# Nanobody edits against a Prosthecochloris coiled-coil protein

The target was a coiled coil domain-containing protein from Prosthecochloris, possibly a single domain of it. The binding site was a largely helical surface near its N-terminus, rich in charged and amide side chains.

Target sequence: MSDKQDFRDRISNQLNVWEAQIDKLKAQIDEASADMKAEYYKKLDELKERREEVKKQFEEVRHSGESSWENLKNKVEKNTDDLKESFDSFINRLKQ

Starting nanobody: EVQLVESGGGLVQAGGSLRLSCVASGINQYMSLYAWYRQPPGNERDWVATITTQEIIRADSVKGRFTVSRDNAKNTLYLQMNSLEPEDTATYYCWDTARYIWGQGTLVTVSS

Co-folded model of the target and the binder:
Amino acid sequence: MSDKQDFRDRISNQLNVWEAQIDKLKAQIDEASADMKAEYYKKLDELKERREEVKKQFEEVRHSGESSWENLKNKVEKNTDDLKESFDSFINRLKQ
Amino acid sequence: EVQLVESGGGLVQAGGSLRLSCVASGINQYMSLYAWYRQPPGNERDWVATITTQEIIRADSVKGRFTVSRDNAKNTLYLQMNSLEPEDTATYYCWDTARYIWGQGTLVTVSS
């Protein structure tokens, strides 16, 4: 399997995981105390926006030429890793 | 060194069931993020399901028919496939998403 296809599948897989996590997080926030709901929804909206940004950058990489590929790929991977940490942190916070 | 070996593929009639296994060696279970992918003949590979430490997420096309489970004692990931259709015919791969490590695949053929 090619390195480009593996990259595409990794980012696509992560985007799919986050989409399902957003749905689960909405249900968990609805069960949270009224005091915390507004803050949690604001954080969820931030994560949703950042996911859309990653998706947009990923589409740019998929359409990029060879000369820009490596630079764009590295940026997408870094932003994906950063966002993954933010999702994981928020999920852990809601479990408490 | 991490290695993944899939097994359990074969020929099955439509409506039948198969259970695929993915045995991992040399893994650290704390860091494992695993996925099942499939590649139909002559087509690009498709995402089937992902298992994290906390949840199982499946593609819409296989919801209700496929289930994923994990046996930590055996370092084995399972894909239980029920109500198989000819369109499920593909080589099925196990993937360690964090390490970019693929198994060699196991062929599933569903006849009408």

All structures and outcomes here came from a prediction model, and real binding may differ. Numbering is sequential along each chain, with no antibody scheme applied.

Initially, the nanobody's framework and CDR3 met the target around Asp6, Asp9 and Arg10, while CDR2 ran from Asn13 to Lys24. Each variant was built on and compared with the baseline, the best design up to that point. Edited residues always belong to the nanobody.

## p.Glu55Leu

In CDR2, Glu55 hydrogen-bonded to the target's Gln21 and formed a salt bridge with Lys24. With leucine there, computed binding rose sharply, and this variant became the baseline.

Leu55 lay against Ala20, Gln21 and Lys24. Nearby, the nanobody's Thr52 reached target Val17, and its Gln54 gained a backbone hydrogen bond with Lys24. Covering alanine and the hydrocarbon parts of long polar side chains was probably worth more than a salt bridge competing with water.

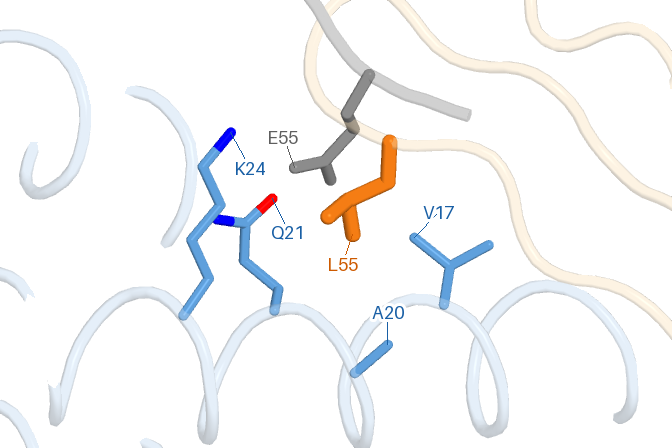
The p.Glu55Leu edit beside target Val17, Ala20, Gln21 and Lys24, with the old side chain gray, the new one orange and target residues blue. Throughout, dashed lines are the polar contacts of just the one model drawn; only those that persist from model to model count as bonds in the text.

## p.Tyr100Glu

Tyr100 of CDR3 rested on target Asp6 and Arg10 and hydrogen-bonded to Arg10 and Glu77. The modelled interaction got weaker with glutamate, so the baseline stood.

Glu100 formed a salt bridge with Arg10, but lost the Glu77 bond and brought negative charge close to Asp6. Repulsion and the missing ring likely outweighed the new ion pair.

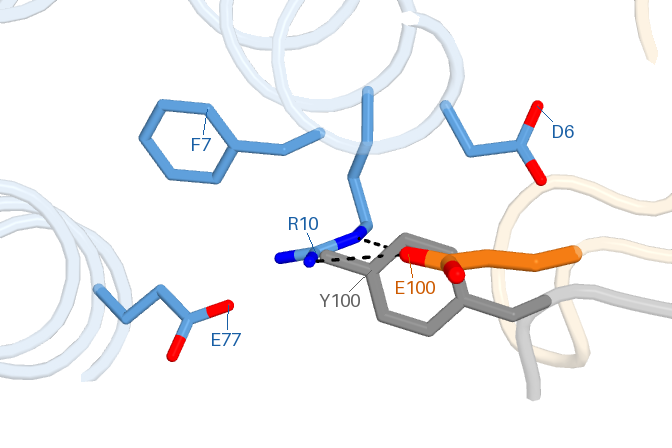
The p.Tyr100Glu edit with target Asp6, Phe7, Arg10 and Glu77.

## p.Leu33Pro and p.Thr50Ile

Leu33 in CDR1 only grazed target Gln14, while Thr50 in CDR2 sat against Asn13 and hydrogen-bonded to it. By the model, the double variant was far less likely to bind, and it was dropped.

No reliable complex emerged. Proline may have distorted the backbone, and isoleucine lacks threonine's hydroxyl, but the two effects could not be separated.

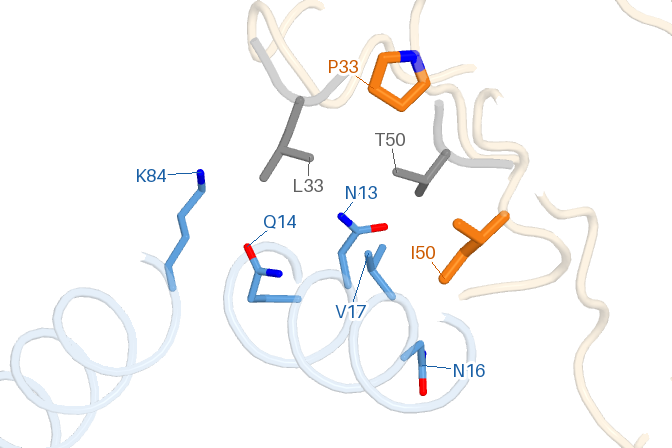
The p.Leu33Pro and p.Thr50Ile edits with target Asn13, Gln14, Asn16, Val17 and Lys84.

## p.Thr97Tyr

Thr97 in CDR3 had only marginal contact with target Arg10 and Asn13. Computed binding fell steeply with tyrosine, leaving the baseline unchanged.

The model could not place this nanobody with confidence. A small residue may be needed here for clearance or loop shape, even when it contributes little contact.

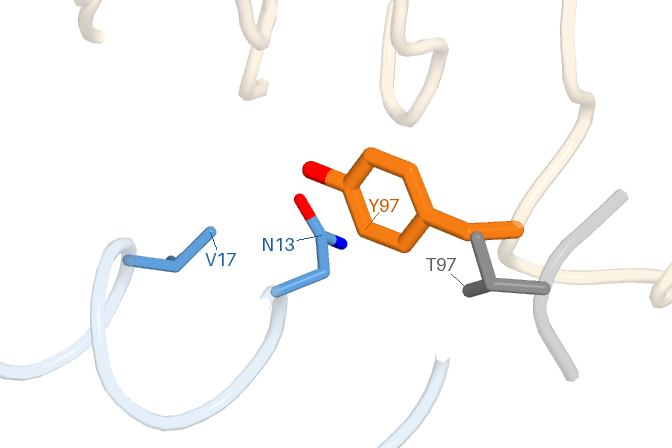
The p.Thr97Tyr edit near target Asn13 and Val17.

## p.Thr52Val

Thr52 in CDR2 leaned on target Val17. Valine made the modelled interaction much weaker and was not kept.

The docking became uncertain, so no contacts explained the drop. Because the side chains are nearly the same shape, the hydroxyl may have mattered, perhaps in organizing the loop.

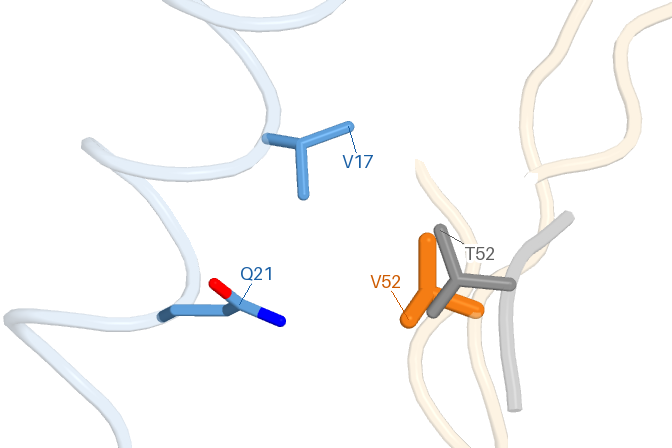
The p.Thr52Val edit beside target Val17 and Gln21.

## p.Leu55Ile and p.Ile57Leu

Within CDR2, Leu55 covered target Ala20, Gln21 and Lys24, and Ile57 covered Asn16 and Val17. Exchanging the isomers made the nanobody far more likely to bind, by the model, and both edits entered the baseline.

Ile55 now met Val17, Ala20 and Gln21, while Leu57 kept its predecessor's partners. The nanobody's Leu33 settled onto Asn13 and Gln14, and its Tyr37 gained a hydrogen bond to Asn13 while losing one to the Asp9 backbone. The altered branching seemed to seat the binder better along the helix, though neither edit could be credited alone.

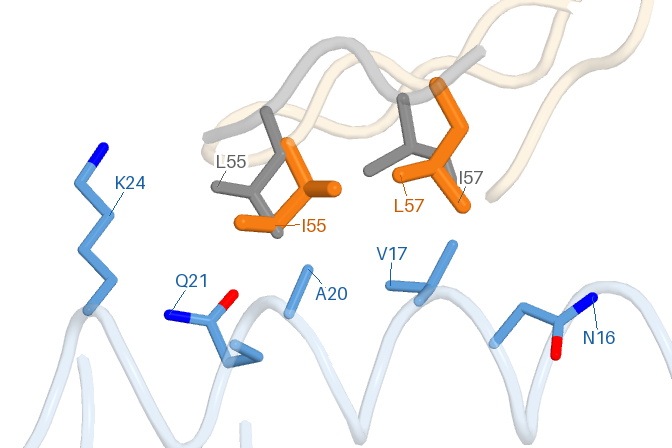
The p.Leu55Ile and p.Ile57Leu edits with target Asn16, Val17, Ala20, Gln21 and Lys24.

## p.Thr50Val and p.Thr97Glu

Thr50 still hydrogen-bonded to and lay against target Asn13, and Thr97 just brushed Arg10. Computed binding went down heavily, and the pair was discarded.

There was no trustworthy binding pose. Losing the hydroxyl at 50, adding a longer, charged side chain at 97, or both could have been responsible.

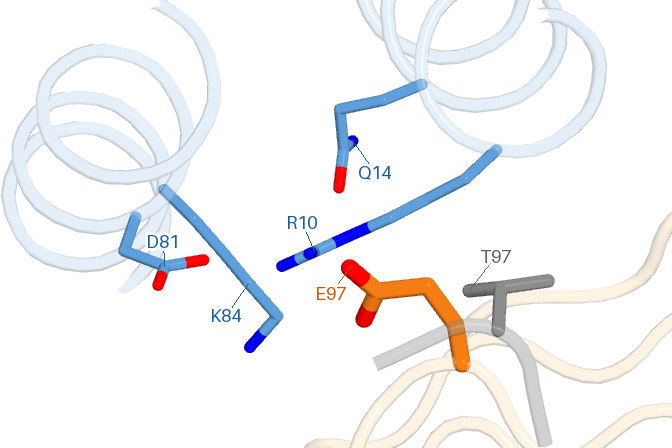
The p.Thr97Glu edit, overlaid on the baseline's pose, with target Arg10, Gln14, Asp81 and Lys84.

## p.Ala98Ser

Ala98 in CDR3 made glancing contact with target Arg10. With serine, the modelled interaction stayed about the same, and alanine was retained.

Ser98 was equally peripheral, and its hydroxyl apparently found no useful partner on the target.

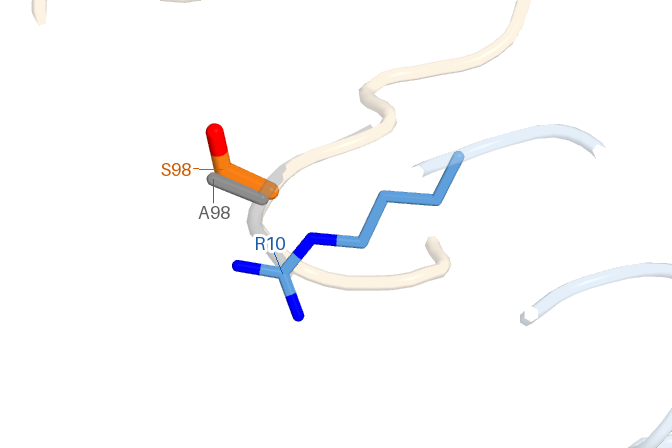
The p.Ala98Ser edit near target Arg10.

## p.Trp95Asn

Trp95 in CDR3 spread across target Asp6, Asp9 and Arg10. The asparagine variant was much less likely to bind, by the model, so tryptophan stayed.

Asn95 held no lasting contact with the target. The nanobody's Leu33 also slipped off Asn13 and Gln14, and its Tyr37 lost the Asn13 bond. The broad indole probably supplied a surface that a small amide could not replace.

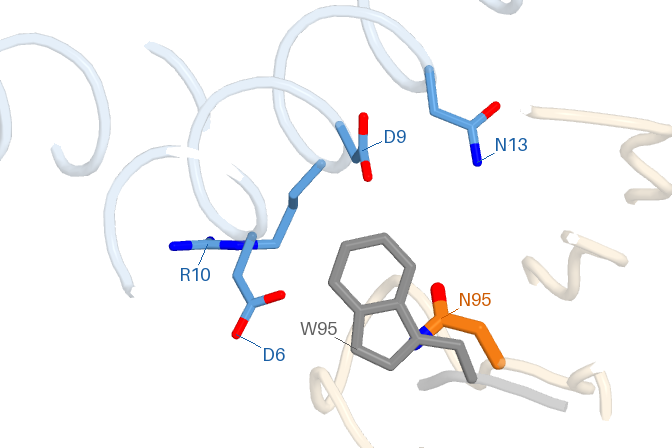
The p.Trp95Asn edit with target Asp6, Asp9, Arg10 and Asn13.

## p.Ile55Val

Ile55 nestled against target Val17, Ala20 and Gln21. Shortening it to valine lowered computed binding, and the baseline held.

Val55 reached the same residues, so the contacts alone did not explain the loss. With one carbon fewer, it presumably filled the space less completely.

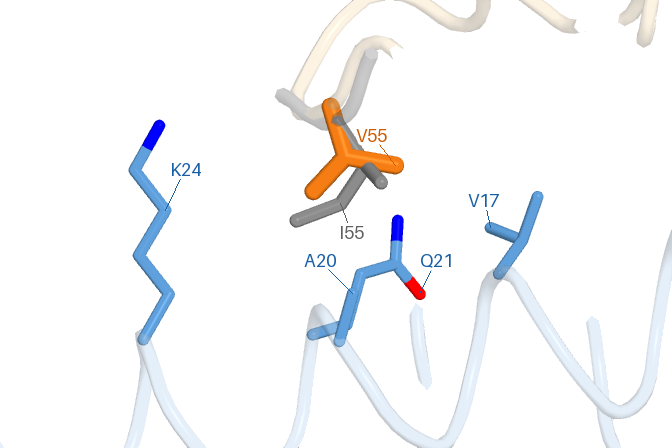
The p.Ile55Val edit beside target Val17, Ala20, Gln21 and Lys24.

## p.Thr97Glu

Thr97, at the fringe of target Arg10, was now changed by itself. The modelled interaction became far weaker, and the edit was rejected.

Glu97 formed no salt bridge and still only skimmed Arg10, while the nanobody's Leu33 lost Asn13 and Gln14. As with tyrosine, a larger side chain may have disturbed the fit. This edit could thus account for much of the earlier drop alongside p.Thr50Val.

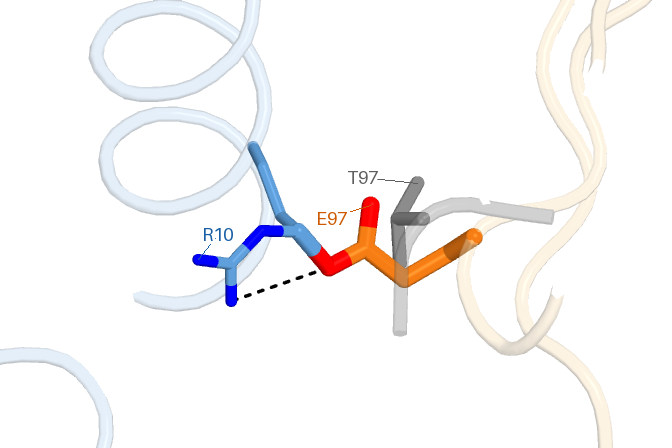
The p.Thr97Glu edit near target Arg10.

## p.Leu33Asn and p.Tyr100Phe

Leu33 lay across target Asn13, Gln14 and Val17. Tyr100 contacted Asp6, Phe7, Arg10 and Glu77, with hydrogen bonds to Arg10 and Glu77. Computed binding dropped sharply, and neither edit was carried forward.

Asn33 had no stable partner, and Phe100, lacking the hydroxyl, kept only its packing on Arg10. The nanobody's Tyr37 and Trp47 also lost their bonds to Asn13. Either edit could have driven the decline.

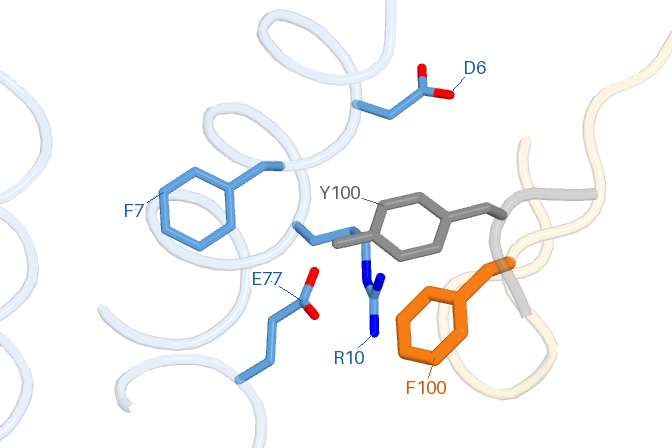
The p.Tyr100Phe edit with target Asp6, Phe7, Arg10 and Glu77.

## p.Leu33Gln

This edit alone replaced the leucine covering target Asn13, Gln14 and Val17. By the model, binding became far less likely, so Leu33 remained.

Gln33 hydrogen-bonded to Gln14 but gave up the packing, and the nanobody's Tyr37 and Trp47 again let go of Asn13. Leucine's nonpolar shape probably supported that polar network in a way a new hydrogen bond could not.

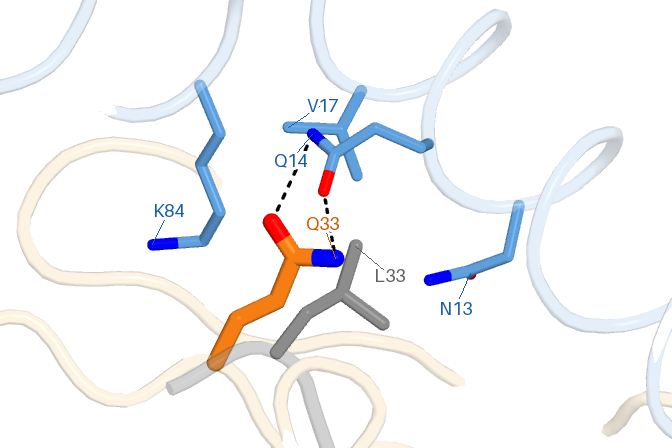
The p.Leu33Gln edit with target Asn13, Gln14, Val17 and Lys84.

## p.Leu33Ile and p.Tyr100Trp

Leu33 sat on target Asn13, Gln14 and Val17, while Tyr100 spanned Asp6, Phe7, Arg10 and Glu77. These conservative edits greatly weakened the modelled interaction and were set aside.

Ile33 scarcely reached leucine's partners. Trp100 stayed on Asp6, Phe7 and Arg10, but lost Glu77 and tyrosine's hydrogen bonds. Exact shape and bonding geometry appeared to matter more than residue class, although each edit's share was unresolved.

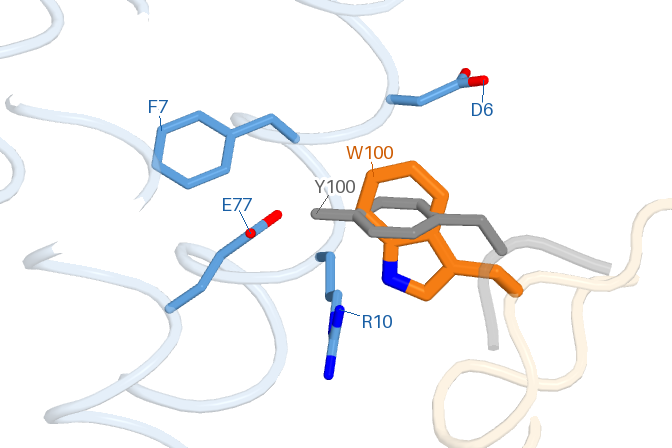
The p.Tyr100Trp edit with target Asp6, Phe7, Arg10 and Glu77.

## p.Thr50Trp

Thr50 fitted against target Asn13 and hydrogen-bonded to it. Tryptophan sent computed binding far down, and the baseline was kept.

The model found no convincing arrangement of the chains. Crowding was plausible, as was loss of the hydroxyl, which the isoleucine and valine variants also lacked.

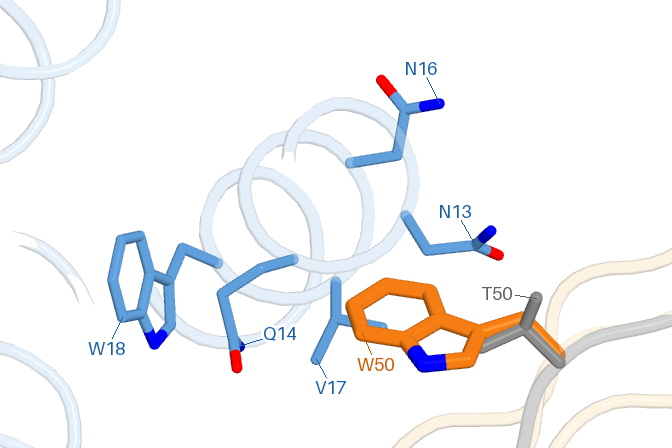
The p.Thr50Trp edit, overlaid on the baseline's pose, with target Asn13, Gln14, Asn16, Val17 and Trp18.

## p.Leu57Thr and p.Trp95Phe

Leu57 rested on target Asn16 and Val17, and Trp95 on Asp6, Asp9 and Arg10. The resulting variant was much less likely to bind, by the model, and was not adopted.

Its position on the target was uncertain. Both edits shrank a packing side chain, so reduced coverage at either spot might have been the cause.

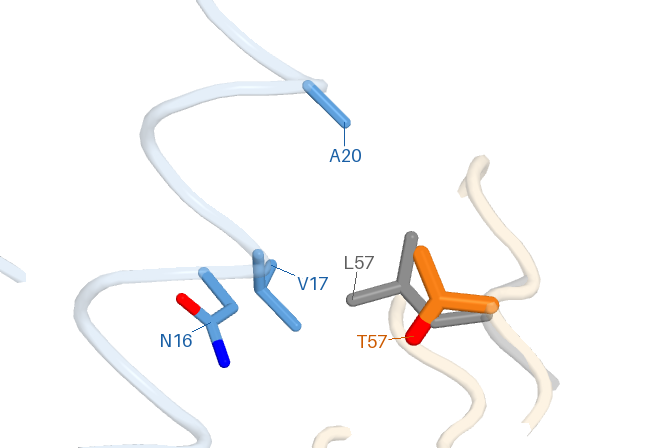
The p.Leu57Thr edit, overlaid on the baseline's pose, with target Asn16, Val17 and Ala20.

## p.Met31Gln and p.Ala98Val

Met31 in CDR1 had no consistent target contact, and Ala98 was at the edge of target Arg10. Computed binding hardly moved, so the baseline continued.

Gln31 brushed Lys84 and Asp88, and Val98 brushed Arg10 and Lys84. Both positions seemed too peripheral for these changes to matter.

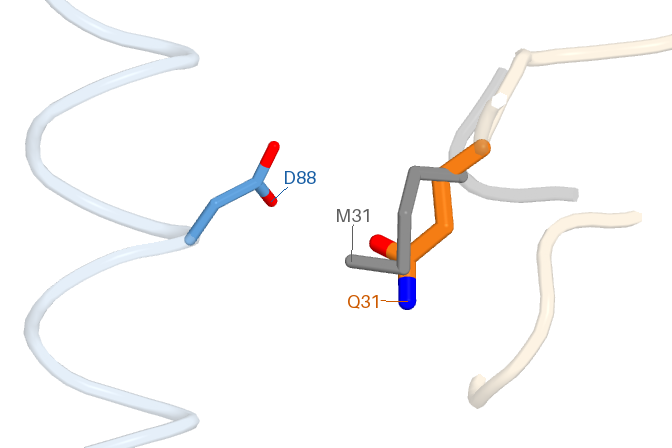
The p.Met31Gln edit near target Asp88.

## p.Leu33Gly

Glycine removed the side chain that lay over target Asn13, Gln14 and Val17. The modelled interaction was far weaker, and leucine was retained.

Gly33 made no steady contact, and the Asn13 bonds from the nanobody's Tyr37 and Trp47 disappeared. Their loss with both glycine and glutamine suggested that leucine's fit helped hold its neighbors in place.

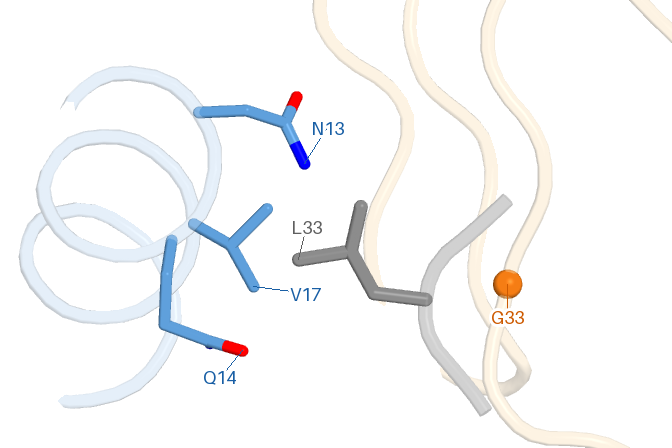
The p.Leu33Gly edit with target Asn13, Gln14 and Val17.

## The resulting design

The best design overall was the baseline established by p.Leu55Ile and p.Ile57Leu, differing from the start by p.Glu55Ile and p.Ile57Leu. Its computed binding was far higher than the starting nanobody's, and its interface was predicted with confidence.

Final nanobody: EVQLVESGGGLVQAGGSLRLSCVASGINQYMSLYAWYRQPPGNERDWVATITTQIILRADSVKGRFTVSRDNAKNTLYLQMNSLEPEDTATYYCWDTARYIWGQGTLVTVSS

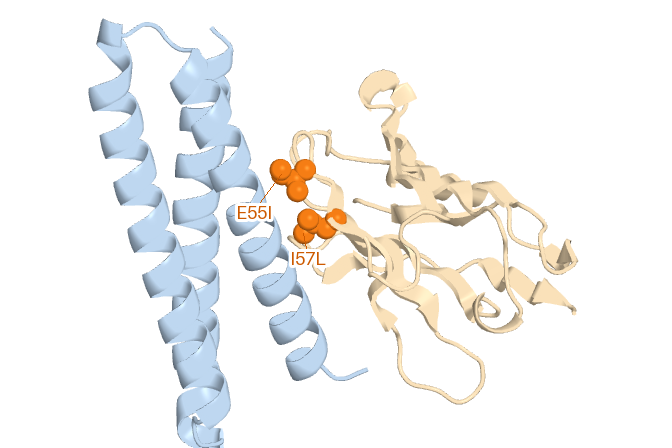
The whole final complex, with the target pale blue, the binder pale orange and side chains differing from the start as orange spheres.

## What the target favored

The predictions favored closely fitted aliphatic side chains over the target helix from Asn13 to Gln21: leucine at nanobody position 33, isoleucine at 55 and leucine at 57. Target Asn13 took hydrogen bonds from the nanobody's Tyr37, Trp47 and Thr50, and threonine was preferred to valine at 52, beside target Val17.

Around target Asp6, Asp9 and Arg10, the model favored the nanobody's broad Trp95 and its Tyr100, which also hydrogen-bonded to Glu77. Framework Arg45 and Trp102 supplied salt bridges and a hydrogen bond, respectively, to this acidic patch, but were never varied.

The predictions argued against glutamate at nanobody positions 55, 97 and 100, bulky rings at 50 and 97, and trading the packing at 33, 55 or 95 for smaller or polar side chains. Positions 31 and 98 tolerated the changes tried without benefit. Despite this target's highly charged surface, the model preferred a snug fit that preserved the hydrogen bonds to Asn13 over extra ion pairs.